# Side-chain swaps in a nanobody against PqqD

The target is PqqD, the peptide chaperone of pyrroloquinoline quinone biosynthesis, from Actinomycetes: MSADRAWRPRVAASAVLRRDHVRRSDVLLLPERVVVLHGSGRAVLDLCDGSRTVEEITAALGRAHSGPVAADDVASFLGRLRTQGCLR

The starting binder is a nanobody: QVQLVESGGGLVQVGGSLRLSCVVSGSIPSDSEFGWYRQAPGKRREMVADIDVFDTEVYAGSVKGRFTISRDNAKKTSYLQMNNVKPEDTGVYYCRLLGKGDYWGQGTQVTVSS

Predicted complex (target, then binder):
């Protein structure tokens, strides 16, 4: 799937989201990858349940923050996690 | 024009530590992310660690718990802290800057000896 307007990101079924109390961070565990999440990155993944396009995710983040969220940053984040096998 | 310079490679004993640095000269696009890749002799270049604009770190399973990627945007630098190194960590380590462009450094050799 191209990283176009129709894509509705979903966290991969093999991924497990956990709190790492030692690192004081959230981690997404996959068979061959470990993703360490902070602040905004975690908030983006909370919206990746397959029901929202990238545009809708960006808009939702903008409503939750005190200002607009950079759409390019959200798209880049999601695209890279897709390439890493973290999103479908 | 953008150029990446890796440093900090060298000889390290099994179980030891090494810190690699990647300094970017020139203008960094605002949404650029750093990656570290490695290539062992006769093998394909593989991703080791990645840090994006949200400071989200991604690690290959083979290095989890041993390597840590970080970035310092003010210094236009990424670091790869390599701890508890193993012989399989031997290879040429490449820094990558990815965003609107895709740039690679020339690599720095890491050799793990027993």
């Amino acid at each position: 799937m191209s990283a176009d307007r129709a894509w509705r990101p979903r966290v991969a079924a093999s991924a497990v989201l956990r709190r790492d109390h030692v690192r004081r961070s959230d981690v997404l565990l996959l068979p061959e990858r470990v993703v360490v999440l902070h602040g905004s990155g975690r908030a983006v993944l909370d919206l990746c349940d397959g029901s929202r396009t990238v545009e809708e995710i960006t808009a939702a983040l903008g409503r939750a923050h005190s200002g607009p969220v950079a759409a390019d940053d959200v798209a880049s984040f999601l695209g890279r996690l897709r390439t890493q096998g973290c999103l479908r | 024009q953008v150029q990446l310079v890796e440093s900090g490679g060298g000889l390290v004993q099994v179980g030891g530590s090494l810190r690699l640095s990647c300094v970017v000269s020139g203008s960094i696009p605002s949404d650029s992310e750093f990656g570290w890749y490695r290539q062992a002799p006769g093998k394909r270049r593989e991703m080791v660690a990645d840090i994006d604009v949200f400071d989200t770190e991604v690690y290959a399973g083979s290095v989890k718990g041993r390597f840590t990627i970080s970035r310092d945007n003010a210094k236009k630098t990424s670091y790869l802290q390599m701890n508890n190194v193993k012989p399989e960590d031997t290879g040429v380590y490449y820094c990558r800057l990815l965003g609107k462009g895709d740039y690679w450094g020339q690599g720095t050799q890491v050799t793990v000896s027993s």

Numbering runs sequentially along each chain, without an antibody scheme. All structures and binding effects here come from a prediction model and are best read as reasonable guesses, not measurements.

The site combines a target strand, Arg33 to Leu37, with helical surfaces around Gly41 and from Asp73 to Gln84. Binder CDR2 runs along the strand, with Glu57 and Tyr59 making backbone hydrogen bonds to target Val36 and Val34. Binder Phe54, Thr56 and Val58 provide packing, while binder Glu33 in CDR1 forms a salt bridge with target Arg80. Each candidate is built on the current lead, the best design so far, and compared with it.

## 1. E33D

E33D gives a large predicted loss. Binder Glu33 packs against target Arg80 and pairs with its charge; with aspartate, no reliable complex emerges. The charge is the same but the side chain is one carbon shorter, so reach may matter.

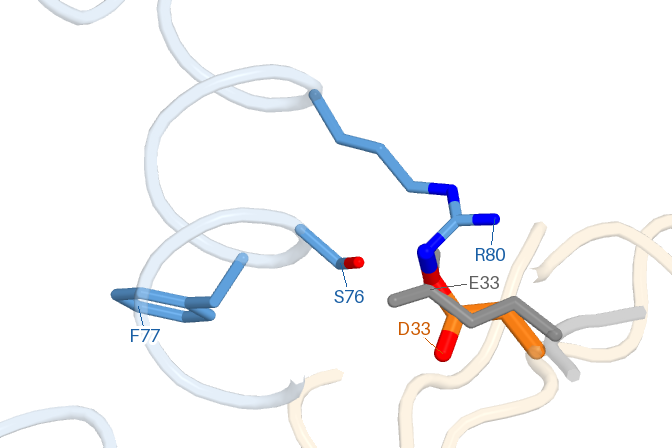
E33D beside target Ser76, Phe77 and Arg80, with the old side chain gray, the new one orange and target residues blue. These views use one predicted model apiece and draw its polar contacts as dashes; a bond that most other predictions lack is treated as absent in the text.

## 2. E57Y

E57Y is predicted to bind much worse. Besides its backbone bond and packing with target Val36, binder Glu57 hydrogen-bonds to target His38. The tyrosine version cannot be placed confidently, perhaps because a bulky ring suits this strand edge less well than a flexible acid.

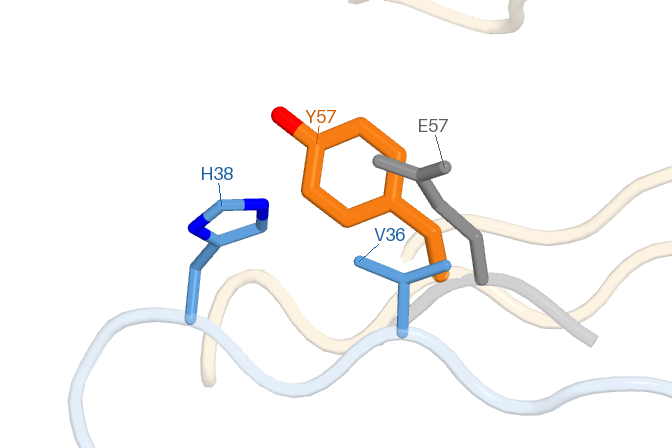
E57Y with target Val36 and His38.

## 3. T56L + V58M

T56L + V58M is predicted to impair binding. Binder Leu56 adds target Val35 and Leu37 to threonine's contact with Phe77, and binder Met58 adds target Arg33 to valine's Val35 and Gln84. Meanwhile, binder Phe54 loses target Ser40, and binder Glu57 stops packing on target Val36. The extra bulk may unsettle these neighbours, though neither swap can be singled out.

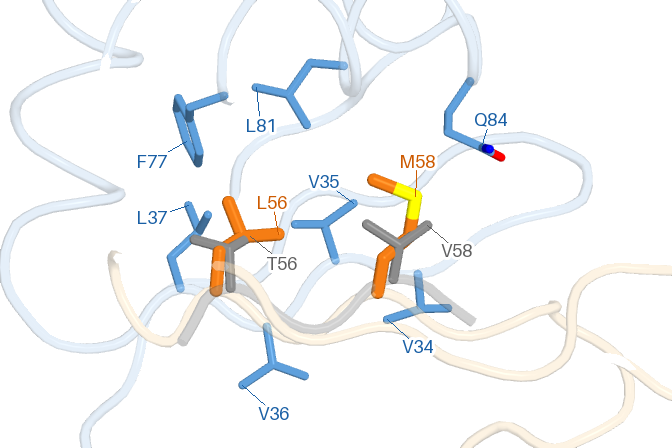
T56L + V58M with target Val35, Leu37, Phe77 and Gln84.

## 4. L98I

L98I is predicted to be neutral, and Leu98 stays. Neither isomer at this CDR3 position makes steady contact with the target, so moving the branch point probably has little to act on.

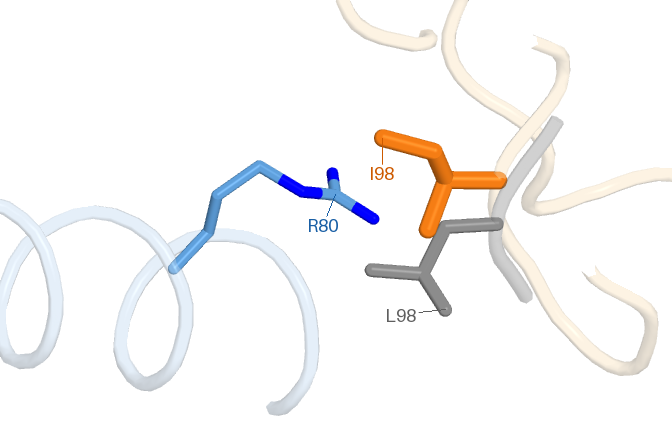
L98I with target Arg80.

## 5. T56L

T56L on its own is inferior by the score. Binder Thr56 rests on target Phe77, whereas leucine leaves the binding mode uncertain. Leucine is therefore unfavourable even without Met58, possibly because it is too large here.

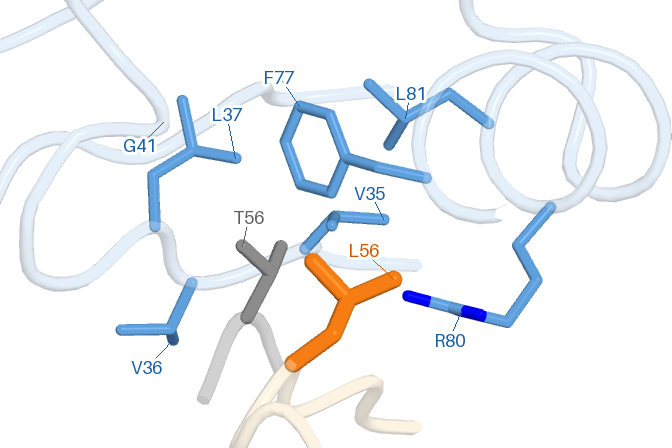
T56L with target Val35, Leu37, Gly41 and Phe77.

## 6. F54I

F54I is predicted to be deleterious. The ring of binder Phe54 spans target Ser40, Gly41, Asp73 and Phe77; isoleucine keeps only Asp73 and Phe77. A glycine leaves an open patch on a helix, which a flat ring likely covers better than a short, branched chain.

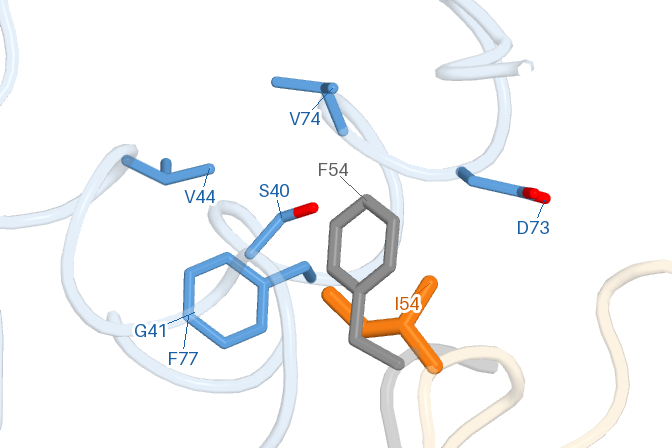
F54I with target Ser40, Gly41, Asp73 and Phe77.

## 7. D31T + V58I

D31T + V58I brings a large predicted gain and becomes the current lead. Binder Ile58 keeps valine's contacts with target Val35 and Gln84 and also reaches Leu81. In CDR1, Asp31 only grazes target Asp73, and Thr31 has no lasting contact. Fuller hydrophobic packing and the removal of an acid near another acid are both plausible causes, and this pair cannot separate them.

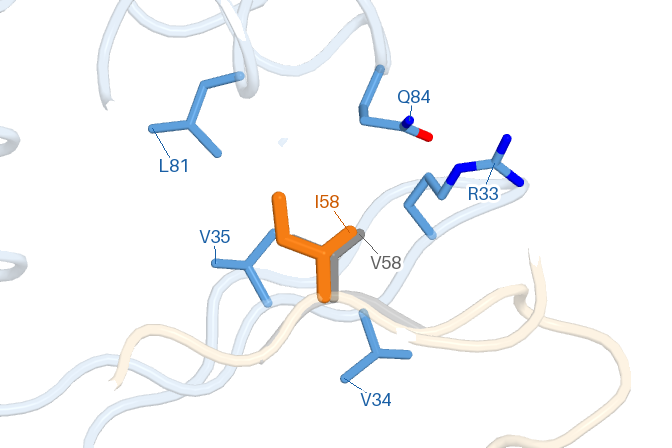
V58I with target Val35, Leu81 and Gln84.

## 8. I58L + Y59T

I58L + Y59T is predicted to impair binding severely. In the current lead, binder Ile58 sits against target Val35, Leu81 and Gln84, while binder Tyr59 bonds to the target's Val34 backbone and packs on Val36. The candidate has no dependable pose. Losing either the strand-favouring branch at 58 or the ring at 59 could be responsible.

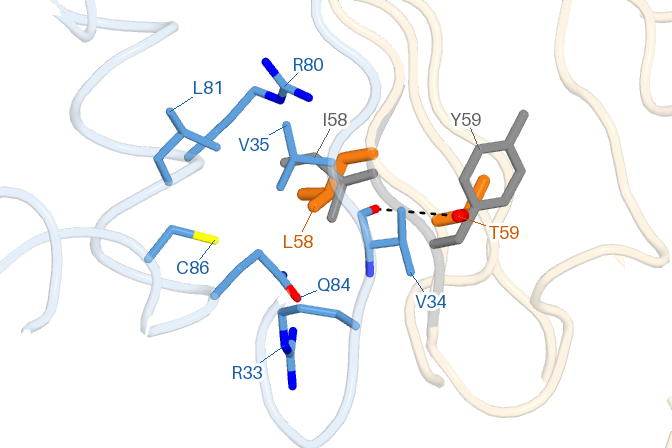
I58L + Y59T with target Val34, Val35, Leu81 and Gln84.

## 9. E33Y + F54L

E33Y + F54L is far inferior by the score, and the nanobody docks differently. Binder position 33 gives up a hydrogen bond to target Ser76 and the Arg80 salt bridge, landing instead on Val34 and Val36. Binder Leu54 leaves the target's Gly41 patch for Phe77, Arg80, Leu81 and Gln84. Together, the acid and ring apparently help set the orientation.

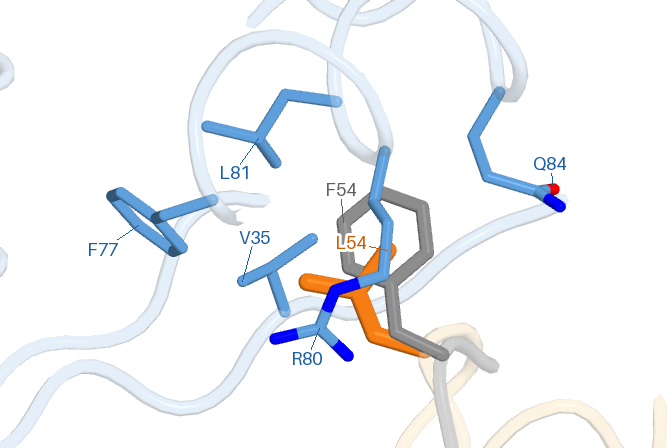
F54L with target Phe77, Arg80, Leu81 and Gln84, the old binder laid onto the new pose.

## 10. T56M

A large predicted loss follows T56M. Binder Met56 extends beyond target Phe77 to Leu37, Gly41 and Leu45. However, binder Phe54 loses target Gly41 and Asp73, and binder Asp50 loses a salt bridge to target Arg80. As with leucine, a longer side chain seems to make its contacts at its neighbours' expense.

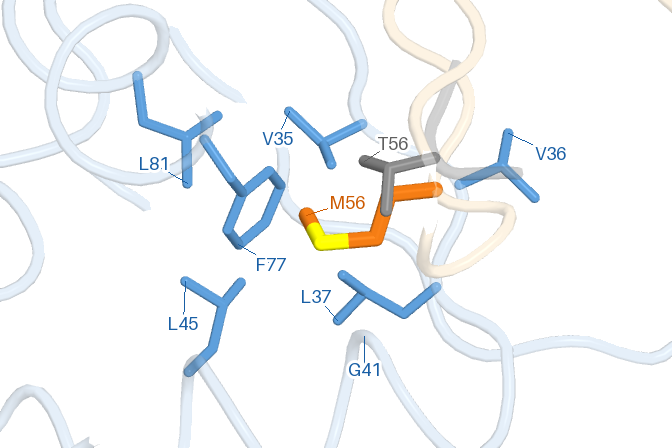
T56M with target Leu37, Gly41, Leu45 and Phe77.

## 11. D52T

D52T is predicted to improve binding and is carried forward. Both residues at this CDR2 position pack on target Arg80. Binder Leu98 now packs there too, although binder Arg96 brings a like charge close. The contacts do not fully explain the result; a neutral residue may ease repulsion among binder acids such as Glu33 and Asp50.

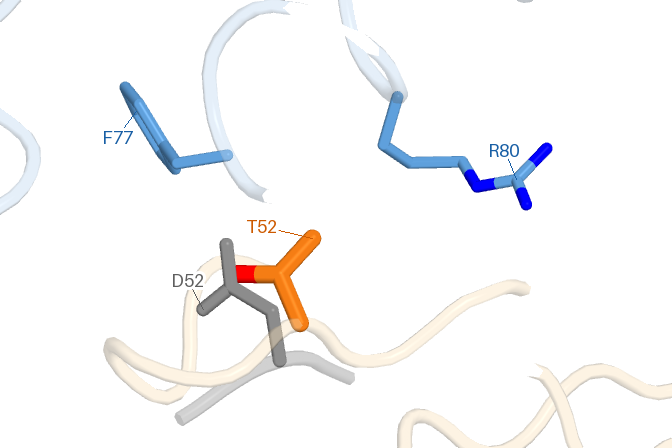
D52T with target Phe77 and Arg80.

## 12. F54N + I58F

F54N + I58F is predicted to bind far worse, and no convincing complex forms. Binder Phe54 covers the target surface from Gly41 to Phe77, which small, polar asparagine is unlikely to match. A ring replacing binder Ile58 may also crowd target Val35 and Leu81. Either swap could suffice.

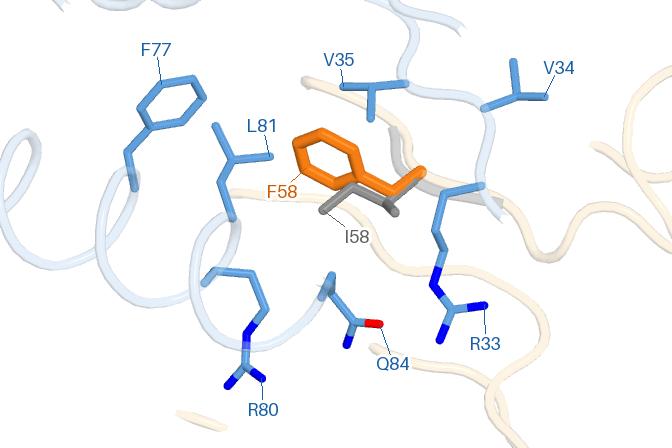
I58F with target Val35, Leu81 and Gln84, the variant laid onto the earlier design's pose.

## 13. D50E

D50E yields a predicted gain, making this the current lead. Binder Asp50 already forms a salt bridge with target Arg80. Glutamate keeps it while also packing against and hydrogen-bonding to target Gln84, and binder Ile58 picks up target Arg80. The extra carbon presumably lets one acid serve both polar residues, which lie a helical turn apart.

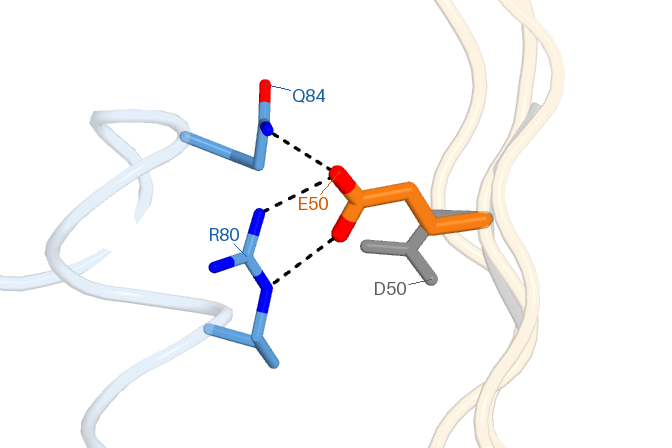
D50E with target Arg80 and Gln84.

## 14. D55S

D55S makes no appreciable difference to predicted binding and is not kept. Binder Asp55 only brushes target Val36 and His38, while serine packs on His38. This looks like a peripheral position whose charge matters little.

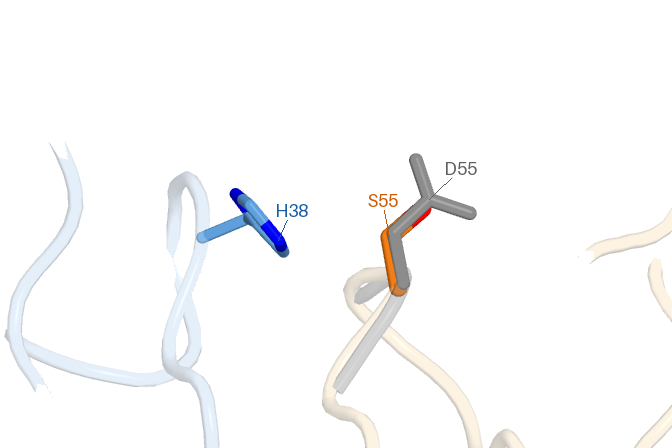
D55S with target His38.

## 15. T56L

T56L, now in the Glu50 background, is predicted to be strongly deleterious. Leucine again spreads from target Phe77 to Val35 and Leu37, and also touches Gly41. The target Arg80 salt bridge passes from binder Glu50 to Glu33, binder Val53 loses target Phe77, and binder Phe54 loses target Ser40. Once more, bulk at 56 appears to disturb the surrounding fit.

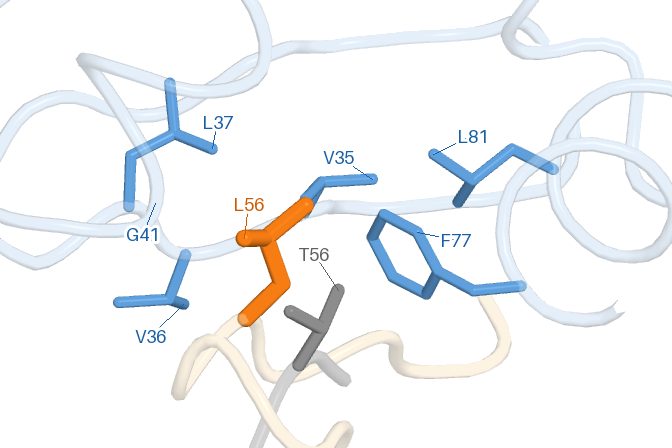
T56L with target Val35, Leu37, Gly41 and Phe77.

## 16. V53S + D55L

V53S + D55L produces a large predicted loss. Binder Val53 packs on target Asp73 and Phe77, and serine holds neither. Binder Leu55 stays as marginal as aspartate near target Val36 and His38, while binder Ile58 loses target Arg80. The missing valine packing is the likelier cause, though the swaps are not tested separately.

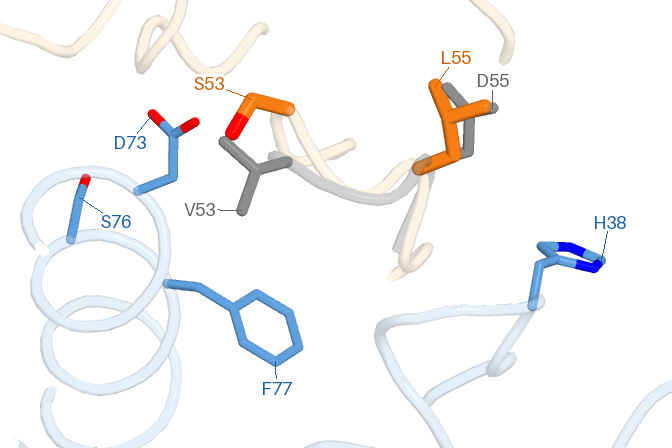
V53S + D55L with target His38, Asp73 and Phe77.

## 17. Y59W

Y59W is level with the current lead by the score, so Tyr59 remains. Binder Trp59 keeps the backbone bond to target Val34 and shifts its packing from Val36 to Val34. Either aromatic ring seems able to cover this hydrophobic face of the strand.

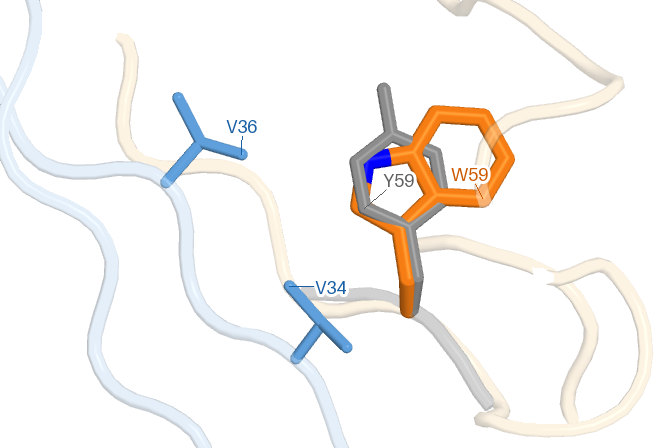
Y59W with target Val34 and Val36.

## 18. T52D

T52D is predicted to bind much worse. Binder Thr52 now only skims target Ser76, Phe77 and Arg80. Aspartate packs on Phe77, and binder Val53 loses its own contact with that ring. A charged group probably makes a poor substitute for valine there, and the result agrees with the earlier preference for threonine.

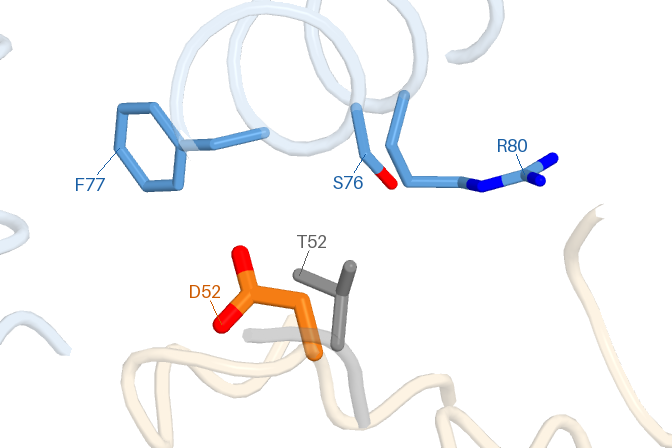
T52D with target Ser76, Phe77 and Arg80.

## 19. F54Y + T56A

F54Y + T56A is predicted to be neutral and is not adopted. Binder Tyr54 reproduces phenylalanine's packing on target Ser40, Gly41, Val44, Asp73, Val74 and Phe77. Binder Ala56, like threonine, touches target Phe77, though binder Val53 no longer does. An aromatic at 54 with a small residue at 56 seems sufficient, although opposing effects could be cancelling.

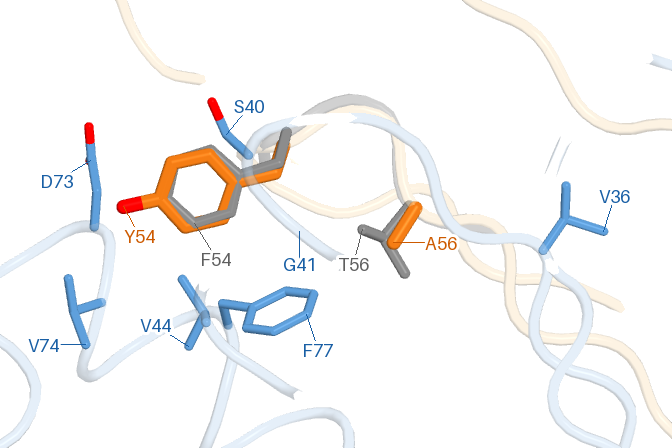
F54Y + T56A with target Gly41, Val44, Asp73 and Phe77.

## The resulting design

The best design is candidate 13, carrying D31T + D50E + D52T + V58I: QVQLVESGGGLVQVGGSLRLSCVVSGSIPSTSEFGWYRQAPGKRREMVAEITVFDTEIYAGSVKGRFTISRDNAKKTSYLQMNNVKPEDTGVYYCRLLGKGDYWGQGTQVTVSS

It is predicted to bind far better than the starting nanobody, with a confidently modelled interface.

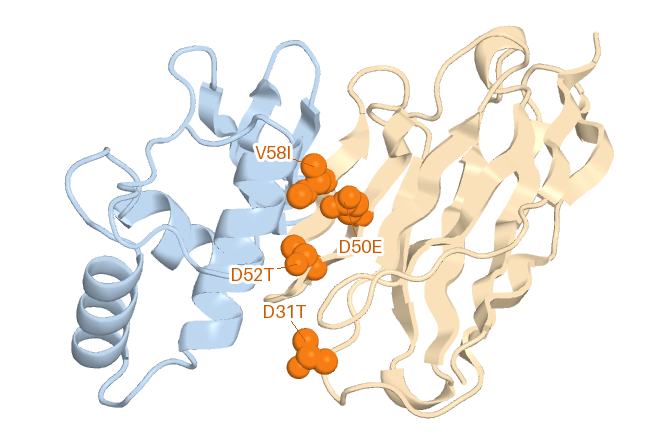
The final complex, with the target pale blue, the binder pale orange and side chains that differ from the start as orange spheres.

## What this target wants

The predictions favor a CDR2 that pairs with the target strand through the backbones of binder residues 57 and 59 while packing against the helices. Binder 54 wants an aromatic ring over target Gly41 and Phe77, flanked by valine at 53 and a small residue at 56. Isoleucine at binder 58, which arrives together with Thr31, reaches across target Val35 and Leu81. At binder 59, tyrosine and tryptophan serve about equally.

Among the polar positions, the model prefers glutamate at binder 50, engaging target Arg80 and Gln84, and neutral threonine at binder 52. Binder Glu57 is worth keeping, as is Glu33, which ends up hydrogen-bonded to target Ser76.

The swaps to avoid, on these predictions, are leucine or methionine at binder 56, a non-aromatic residue at 54, tyrosine at 57, and aspartate at 33 or 52. Added contacts alone are a poor guide, since the larger residues at 56 touch more of the target yet are consistently predicted to bind worse.